Shaping a minibinder against ribosomal protein uS15

Target, bacterial small ribosomal subunit protein uS15: MALAKEIVESVTKEHQRGEKDTGSTEVQVALLTKKIEYLTEHLGRNKKDFGARRGLLKMVGQRRRLLRYLNNNDHAGYVGLVKKLGLKR

Starting binder, 91 residues: PFDLLEEVIEYIEDVLEELAFLIKLDSDDYEENEKFIKSFFKDDVKDYIKDLLEINGLEEEYDPEELIDKYEEVLEEVAEKFLEKMAKKKQ

Folding the sequences together gives this model.
Amino acid sequence: MALAKEIVESVTKEHQRGEKDTGSTEVQVALLTKKIEYLTEHLGRNKKDFGARRGLLKMVGQRRRLLRYLNNNDHAGYVGLVKKLGLKR
Amino acid sequence: PFDLLEEVIEYIEDVLEELAFLIKLDSDDYEENEKFIKSFFKDDVKDYIKDLLEINGLEEEYDPEELIDKYEEVLEEVAEKFLEKMAKKKQ
Repeated sequence: MALAKEIVESVTKEHQRGEKDTGSTEVQVALLTKKIEYLTEHLGRNKKDFGARRGLLKMVGQRRRLLRYLNNNDHAGYVGLVKKLGLKR
Repeated sequence: PFDLLEEVIEYIEDVLEELAFLIKLDSDDYEENEKFIKSFFKDDVKDYIKDLLEINGLEEEYDPEELIDKYEEVLEEVAEKFLEKMAKKKQ
């Protein structure tokens, strides 16, 4: 699943904590959230695309791992990110 | 330990609810729901259990595959319960 370069740059800039913080946990969670949204819309149109379904399962797992890491190391950042991205769980 | 099993059940249930919401499983399509659940427990649950172990600092004490074997019957009950929940979603 590839995101447009402009979307990646916008998400990275929005979630950066500093000028050279492009690989931060928060940026990674935000990028995964965009990829998940795109793939979810695709699956709504293509319910039998089991390859895409498996990809979604892996990205959700990756995002949950990163969110737990963030929560353990920067709880305030975790709370803020969850609210900003509209994550419920 | 006793608390580990409860944590595994709760975590897996949390993950299943999130995935079902994202995929928008149709409560009237039992066959598709069953395929999703079987695929999850066959192919993906190990990674989620591994993640739970890492969160709790238990990754060196427990092997995810051994936990799956040990908790097999409980995990099957989680799967069946979730399928029933999806079938009753319109109620």

The site was a largely helical face of the target, where nonpolar I36, L57 and V60 lay among the arginines R53, R54, R63, R64, R65 and R68. The starting binder met it with its first two helices and the loop between them, using a mix of hydrophobic and acidic side chains.

All structures and outcomes here came from computer prediction, with nothing measured at the bench. A script chose the binder mutations, and each variant was compared with the parent sequence, meaning the best design up to that point.

1. S39D/Y48F/I55E, all in helix 2, gave a predicted gain and became the parent sequence. E55 formed a salt bridge with target R68, which isoleucine had simply leaned against, while D39 only grazed target R54. Y48 had hydrogen-bonded to the backbone of target L57 and touched G61; F48 lay against target R65 and R68 instead. Binder Y11 picked up hydrogen bonds to target G61 and R65, though binder D44 lost its bridge to target R54. Extra acid plausibly suited this basic surface, but no single mutation could be credited.

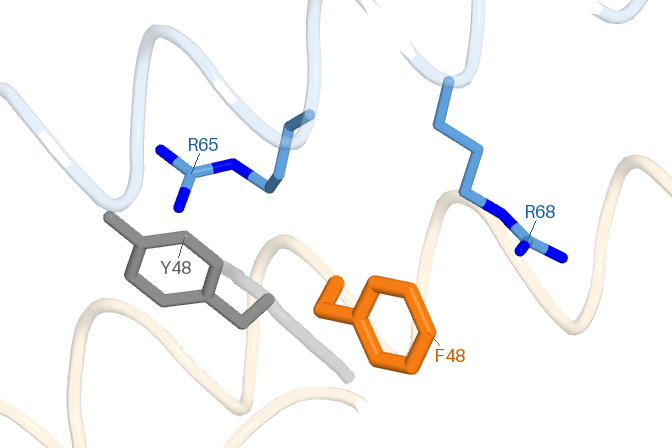
Y48F near target R65 and R68, with the old binder laid onto the new pose, the old side chain gray, the new one orange and target residues blue. Each close-up shows one of several predicted models, with close polar atoms joined by dashes; the text goes by what most predictions agree on, which may be fewer bonds.

2. F48→Y, restoring the tyrosine, produced a predicted loss. Either ring rested against target R65 and R68, and binder E7 even gained a salt bridge to R68, so the contacts did not explain the result. Perhaps the hydroxyl was costly to accommodate in this arrangement. F48 stayed.

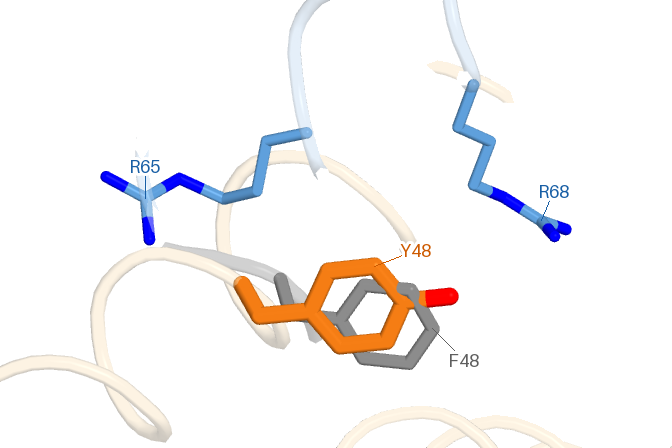
F48→Y beside target R65 and R68.

3. E7→Q/D47→A brought a predicted gain, and both mutations were carried forward. Position 7, in helix 1, skimmed target R68 before and after. In helix 2, A47 settled against target R65, which aspartate had hardly reached. Neither acid had formed a salt bridge in the parent sequence, and alanine favors helices, so the pair may have shed charge that was doing little.

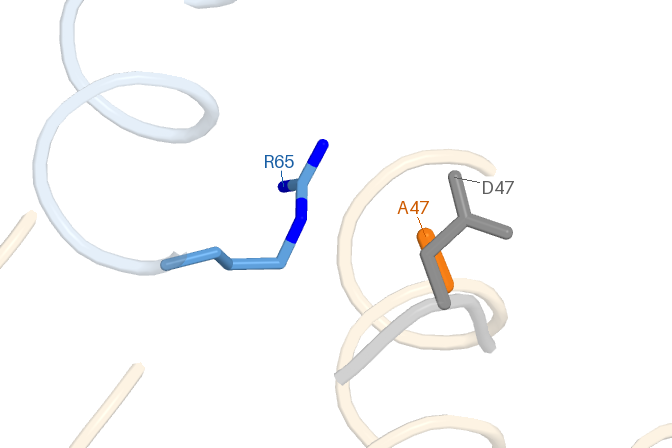
D47→A beside target R65.

4. L16→H, in helix 1, led to a large predicted loss. Leucine had only brushed target L57, and histidine held no lasting contact. Elsewhere, binder V15 left target G61 and binder D26 lost its bridge to target K48, while a few new contacts appeared. So large an effect from a marginal contact suggested that L16 supported the binder's own packing.

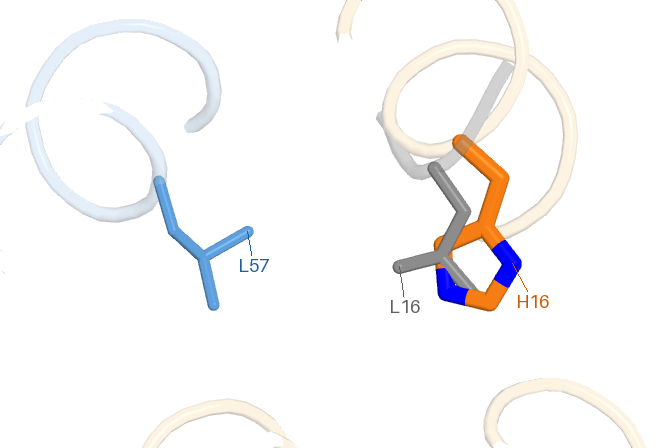
L16→H near target L57.

5. L22→D, late in helix 1, came out as a large predicted loss. Leucine had nestled against target L56, whereas aspartate merely approached target T40. Binder D29 and F48 also lost touch with target F50 and R68, respectively. A short, charged side chain was probably unable to cover this nonpolar patch, however basic the wider surface.

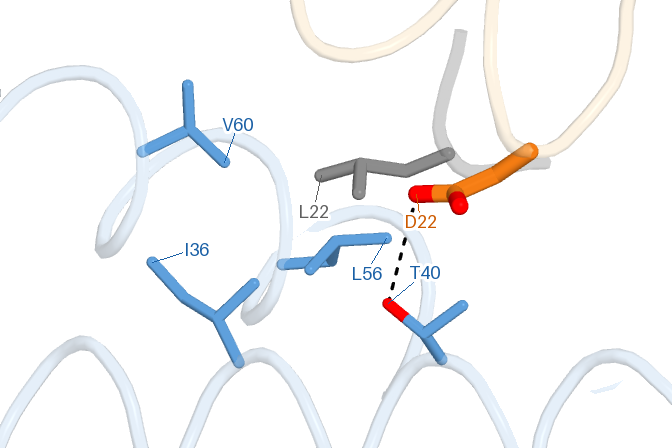
D22 replacing leucine, near target I36, T40, L56 and V60.

6. D44→H, in helix 2, resulted in a predicted loss. Aspartate had made a salt bridge with target R65; histidine sat against target R54 and L57, with the binder in a different pose. Removing the charge pair may have loosened an anchor, although the shift made a local explanation uncertain.

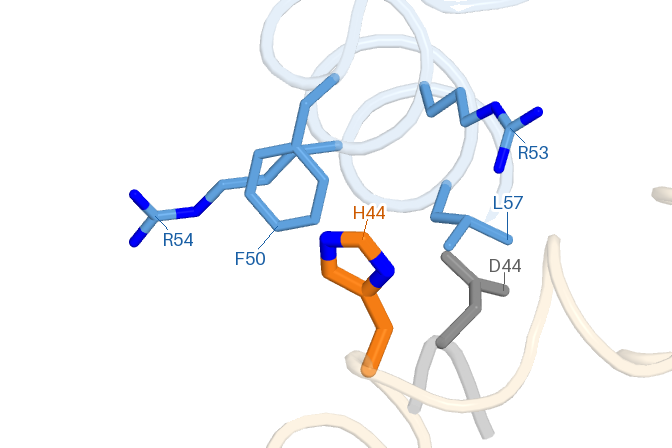
D44→H with target F50, R53, R54 and L57, the old binder laid onto the new pose.

7. Q7→E/V15→W/D51→N caused a large predicted loss. The complex could not be placed reliably, so there were no new contacts to read. In the parent sequence, V15 in helix 1 had fitted against target G61 and R64, while Q7 and D51 made only glancing contact with target R68 and R65. Tryptophan could have crowded the close approach to glycine, but it was never tested alone.

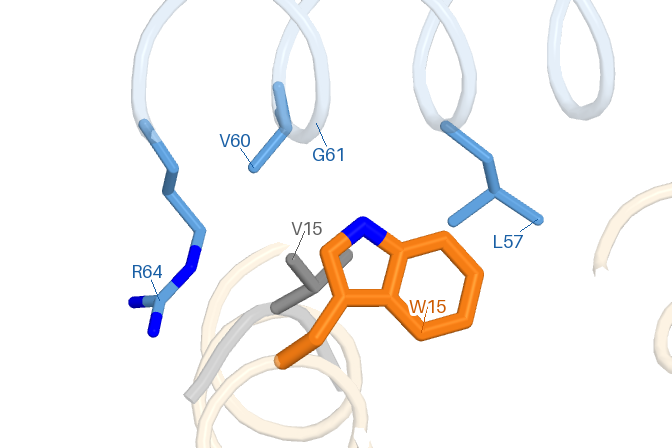
V15→W with target L57, V60, G61 and R64.

8. D14→W/F40→W left the prediction essentially unchanged, and the parent sequence was kept. In helix 1, W14 lay along target R64 and R89, giving up aspartate's salt bridges to both. In helix 2, W40 touched target L57 as phenylalanine had. Binder E18 traded its bridge with target R64 for one with K88, and binder D29 gained one with target R53. Aromatic rings can stack against arginine, which may have helped offset the missing charge pairs.

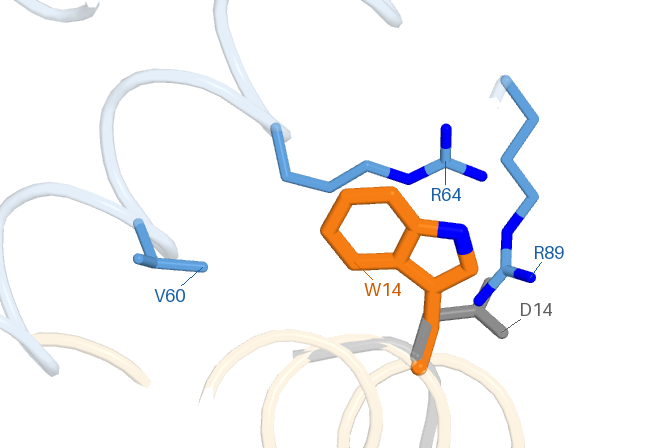
D14→W among target V60, R64 and R89.

9. L19→V/N33→L/F36→L amounted to no predicted change and was not adopted. In helix 1, position 19 moved from target L56 to L57 and V60. In helix 2, L33 gave up asparagine's hydrogen bond to target R53, while L36 kept phenylalanine's contacts with target R53, R54 and L57. Binder D29 left target F50 and bridged to R53. The mutations might each have been neutral, or their effects might have cancelled.

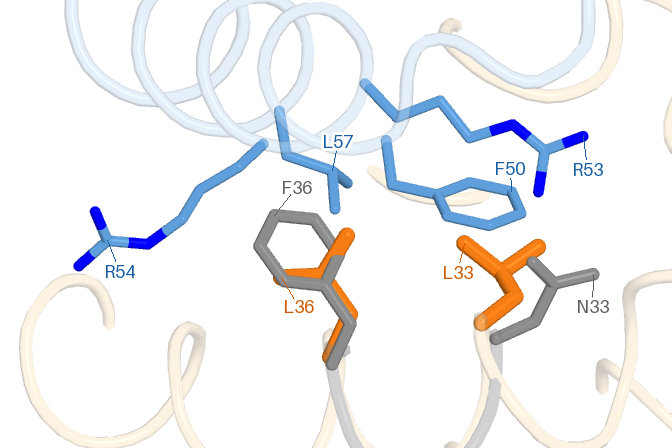
F36→L and N33→L with target F50, R53, R54 and L57.

10. F36→L alone delivered a predicted gain and entered the parent sequence. Leucine kept contact with target R53 and L57 but let go of R54. Binder D29 gained a salt bridge to target R53, and binder F40 reached target G61. The smaller side chain may have let its neighbors settle closer. The result also implied that the other two mutations in variant 9 had together masked a benefit.

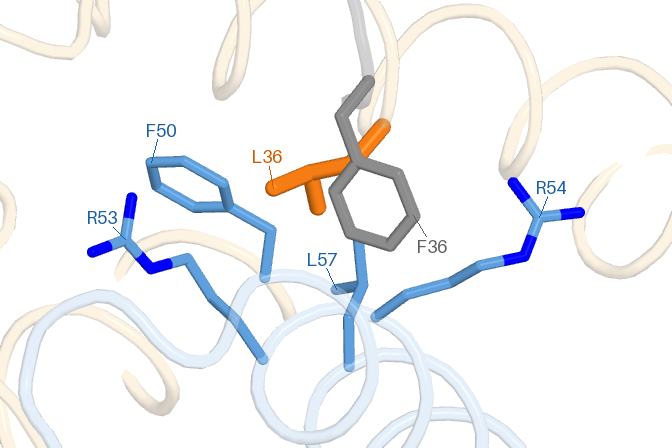
F36→L among target F50, R53, R54 and L57.

11. I23→H, in the loop after helix 1, registered a large predicted loss. Isoleucine had touched target L43, R53 and L56; histidine kept the first two but exchanged L56 for K47. Binder D29 lost its bridge to target R53, and binder F40 withdrew from target G61. A polar ring seemed a poor substitute for a branched hydrocarbon between two target leucines.

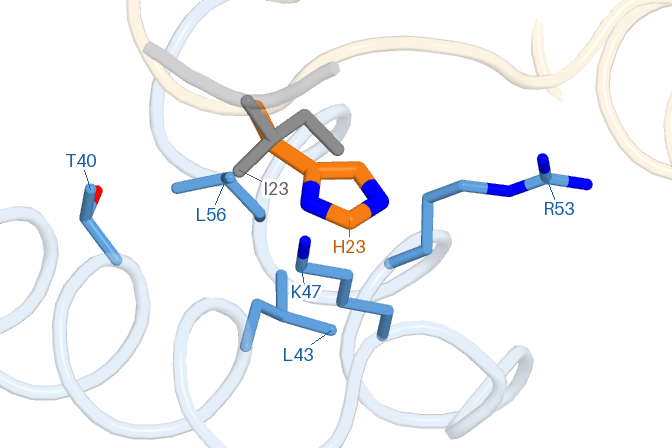
I23→H with target T40, L43, K47, R53 and L56.

12. K24→P/I68→Y ended in a large predicted loss. Neither loop position 24 nor position 68 in helix 3 held a contact with the target before or after, yet the pose changed. Proline restricts the backbone and tyrosine adds bulk, so either could have disturbed the binder's shape; the contacts could not settle it.

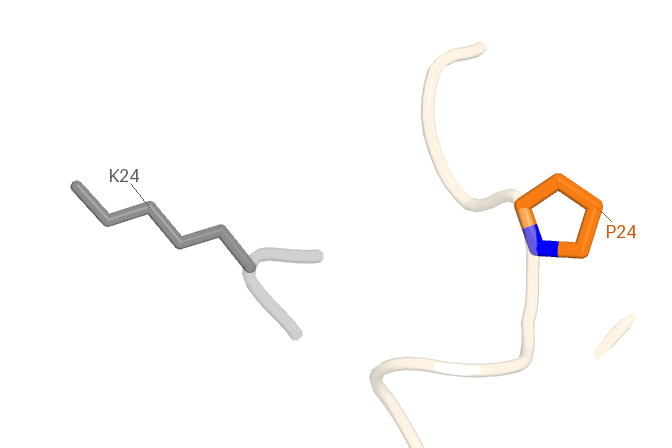
K24→P, the old binder laid onto the new pose, with no target residue near enough to draw.

13. L16→F showed a predicted loss. Phenylalanine made fuller contact with target L57 than leucine had, and binder L25 and E32 reached target R53. However, the bridge from binder D29 to R53 disappeared, as did binder F40's contact with target G61. Together with variant 4, this suggested that rings fitted position 16 poorly, the nonpolar one doing less harm.

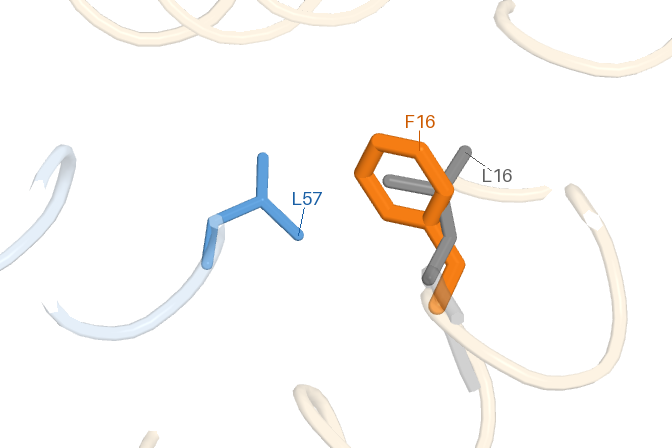
L16→F beside target L57.

14. L22→R made no appreciable difference to the prediction, so leucine remained. Arginine kept the contact with target L56, added I36 and T40, and hydrogen-bonded to T40. It also brought positive charge close to target R63, and binder E18 lost its bridge to target R64. Unlike aspartate, arginine has a long hydrocarbon stem that could plausibly stand in for leucine, with repulsion perhaps cancelling the added contacts.

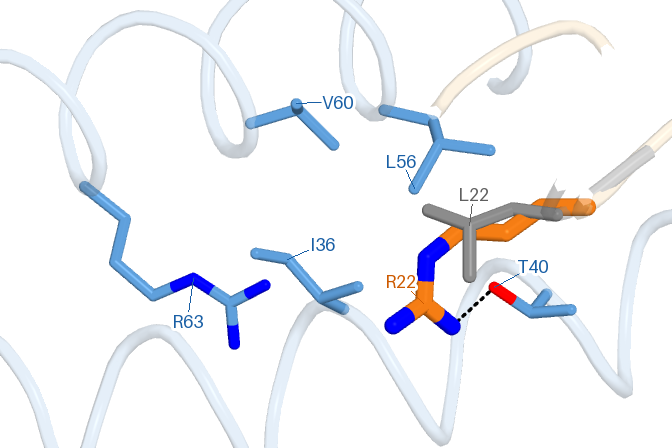
L22→R with target I36, T40, L56, V60 and R63.

15. D3→S/L19→V/N33→L returned a predicted loss. Position 3, near the binder's N terminus, stayed clear of the target. V19 touched target L57 and V60 where leucine had covered L56 and L57, and L33 lost the hydrogen bond to target R53. Binder V15, L22 and F40 each dropped a contact too. This agreed with variants 9 and 10 in disfavoring the pair at 19 and 33, without separating their effects.

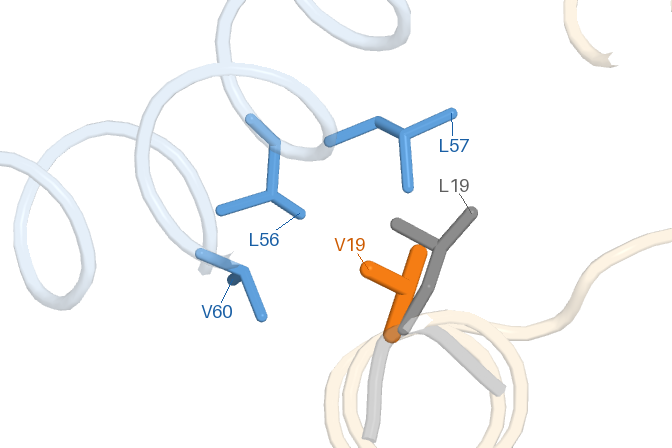
L19→V beside target L56, L57 and V60.

16. I23→H/S27→A, both in the loop, yielded a large predicted loss. Histidine retained target L43 and R53 but again lost L56, while position 27 had no stable target contact as either residue. Since I23→H alone had been similarly damaging, it was the likely cause, and alanine offered no rescue.

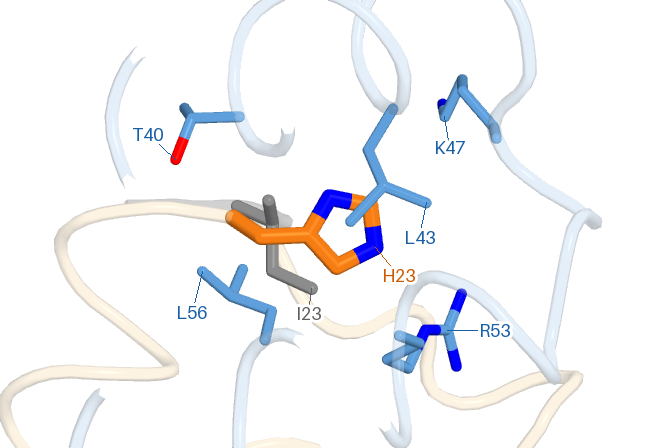
I23→H among target T40, L43, K47, R53 and L56.

The best design overall was variant 10, carrying E7→Q/F36→L/S39→D/D47→A/Y48→F/I55→E. It represented a large predicted gain over the start, and its interface was modelled with confidence.

Final sequence: PFDLLEQVIEYIEDVLEELAFLIKLDSDDYEENEKLIKDFFKDDVKAFIKDLLEENGLEEEYDPEELIDKYEEVLEEVAEKFLEKMAKKKQ

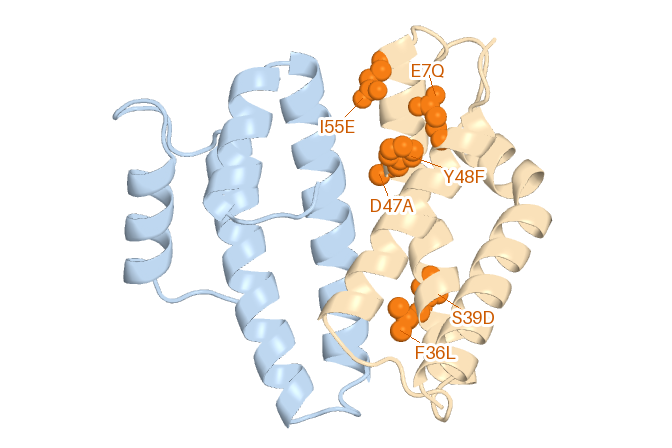
The whole final complex, with the target pale blue, the binder pale orange and side chains that differ from the start as orange spheres.

For this target, the predictions favored a snug hydrophobic center. Binder V15, L19, L22, I23, L36 and F40 covered the patch formed by target L43, L56, L57, V60 and G61. Single mutations supported isoleucine at 23, leucine at 16 and 36, and phenylalanine at 48, against target R65 and R68. Position 22 appeared to need some hydrocarbon length, supplied by leucine or arginine.

Around that center, the favored design placed acids where they could pair with the target's basic residues: binder E18 with R63 and R64, D29 with K48 and R53, D39 with R54, D44 with R65, and E55 with R68. Binder Y11 added hydrogen bonds to target G61 and R65, and binder N33 one to target R53, though most of these polar roles were not tested individually.

The predictions argued against aspartate at 22, histidine at 23 or 44, rings at 16 and tyrosine at 48. Combinations containing tryptophan at 15, proline at 24 with tyrosine at 68, or valine at 19 with leucine at 33 also warranted caution. Well-placed charge and a close fit appeared to matter more than extra acid or bulk.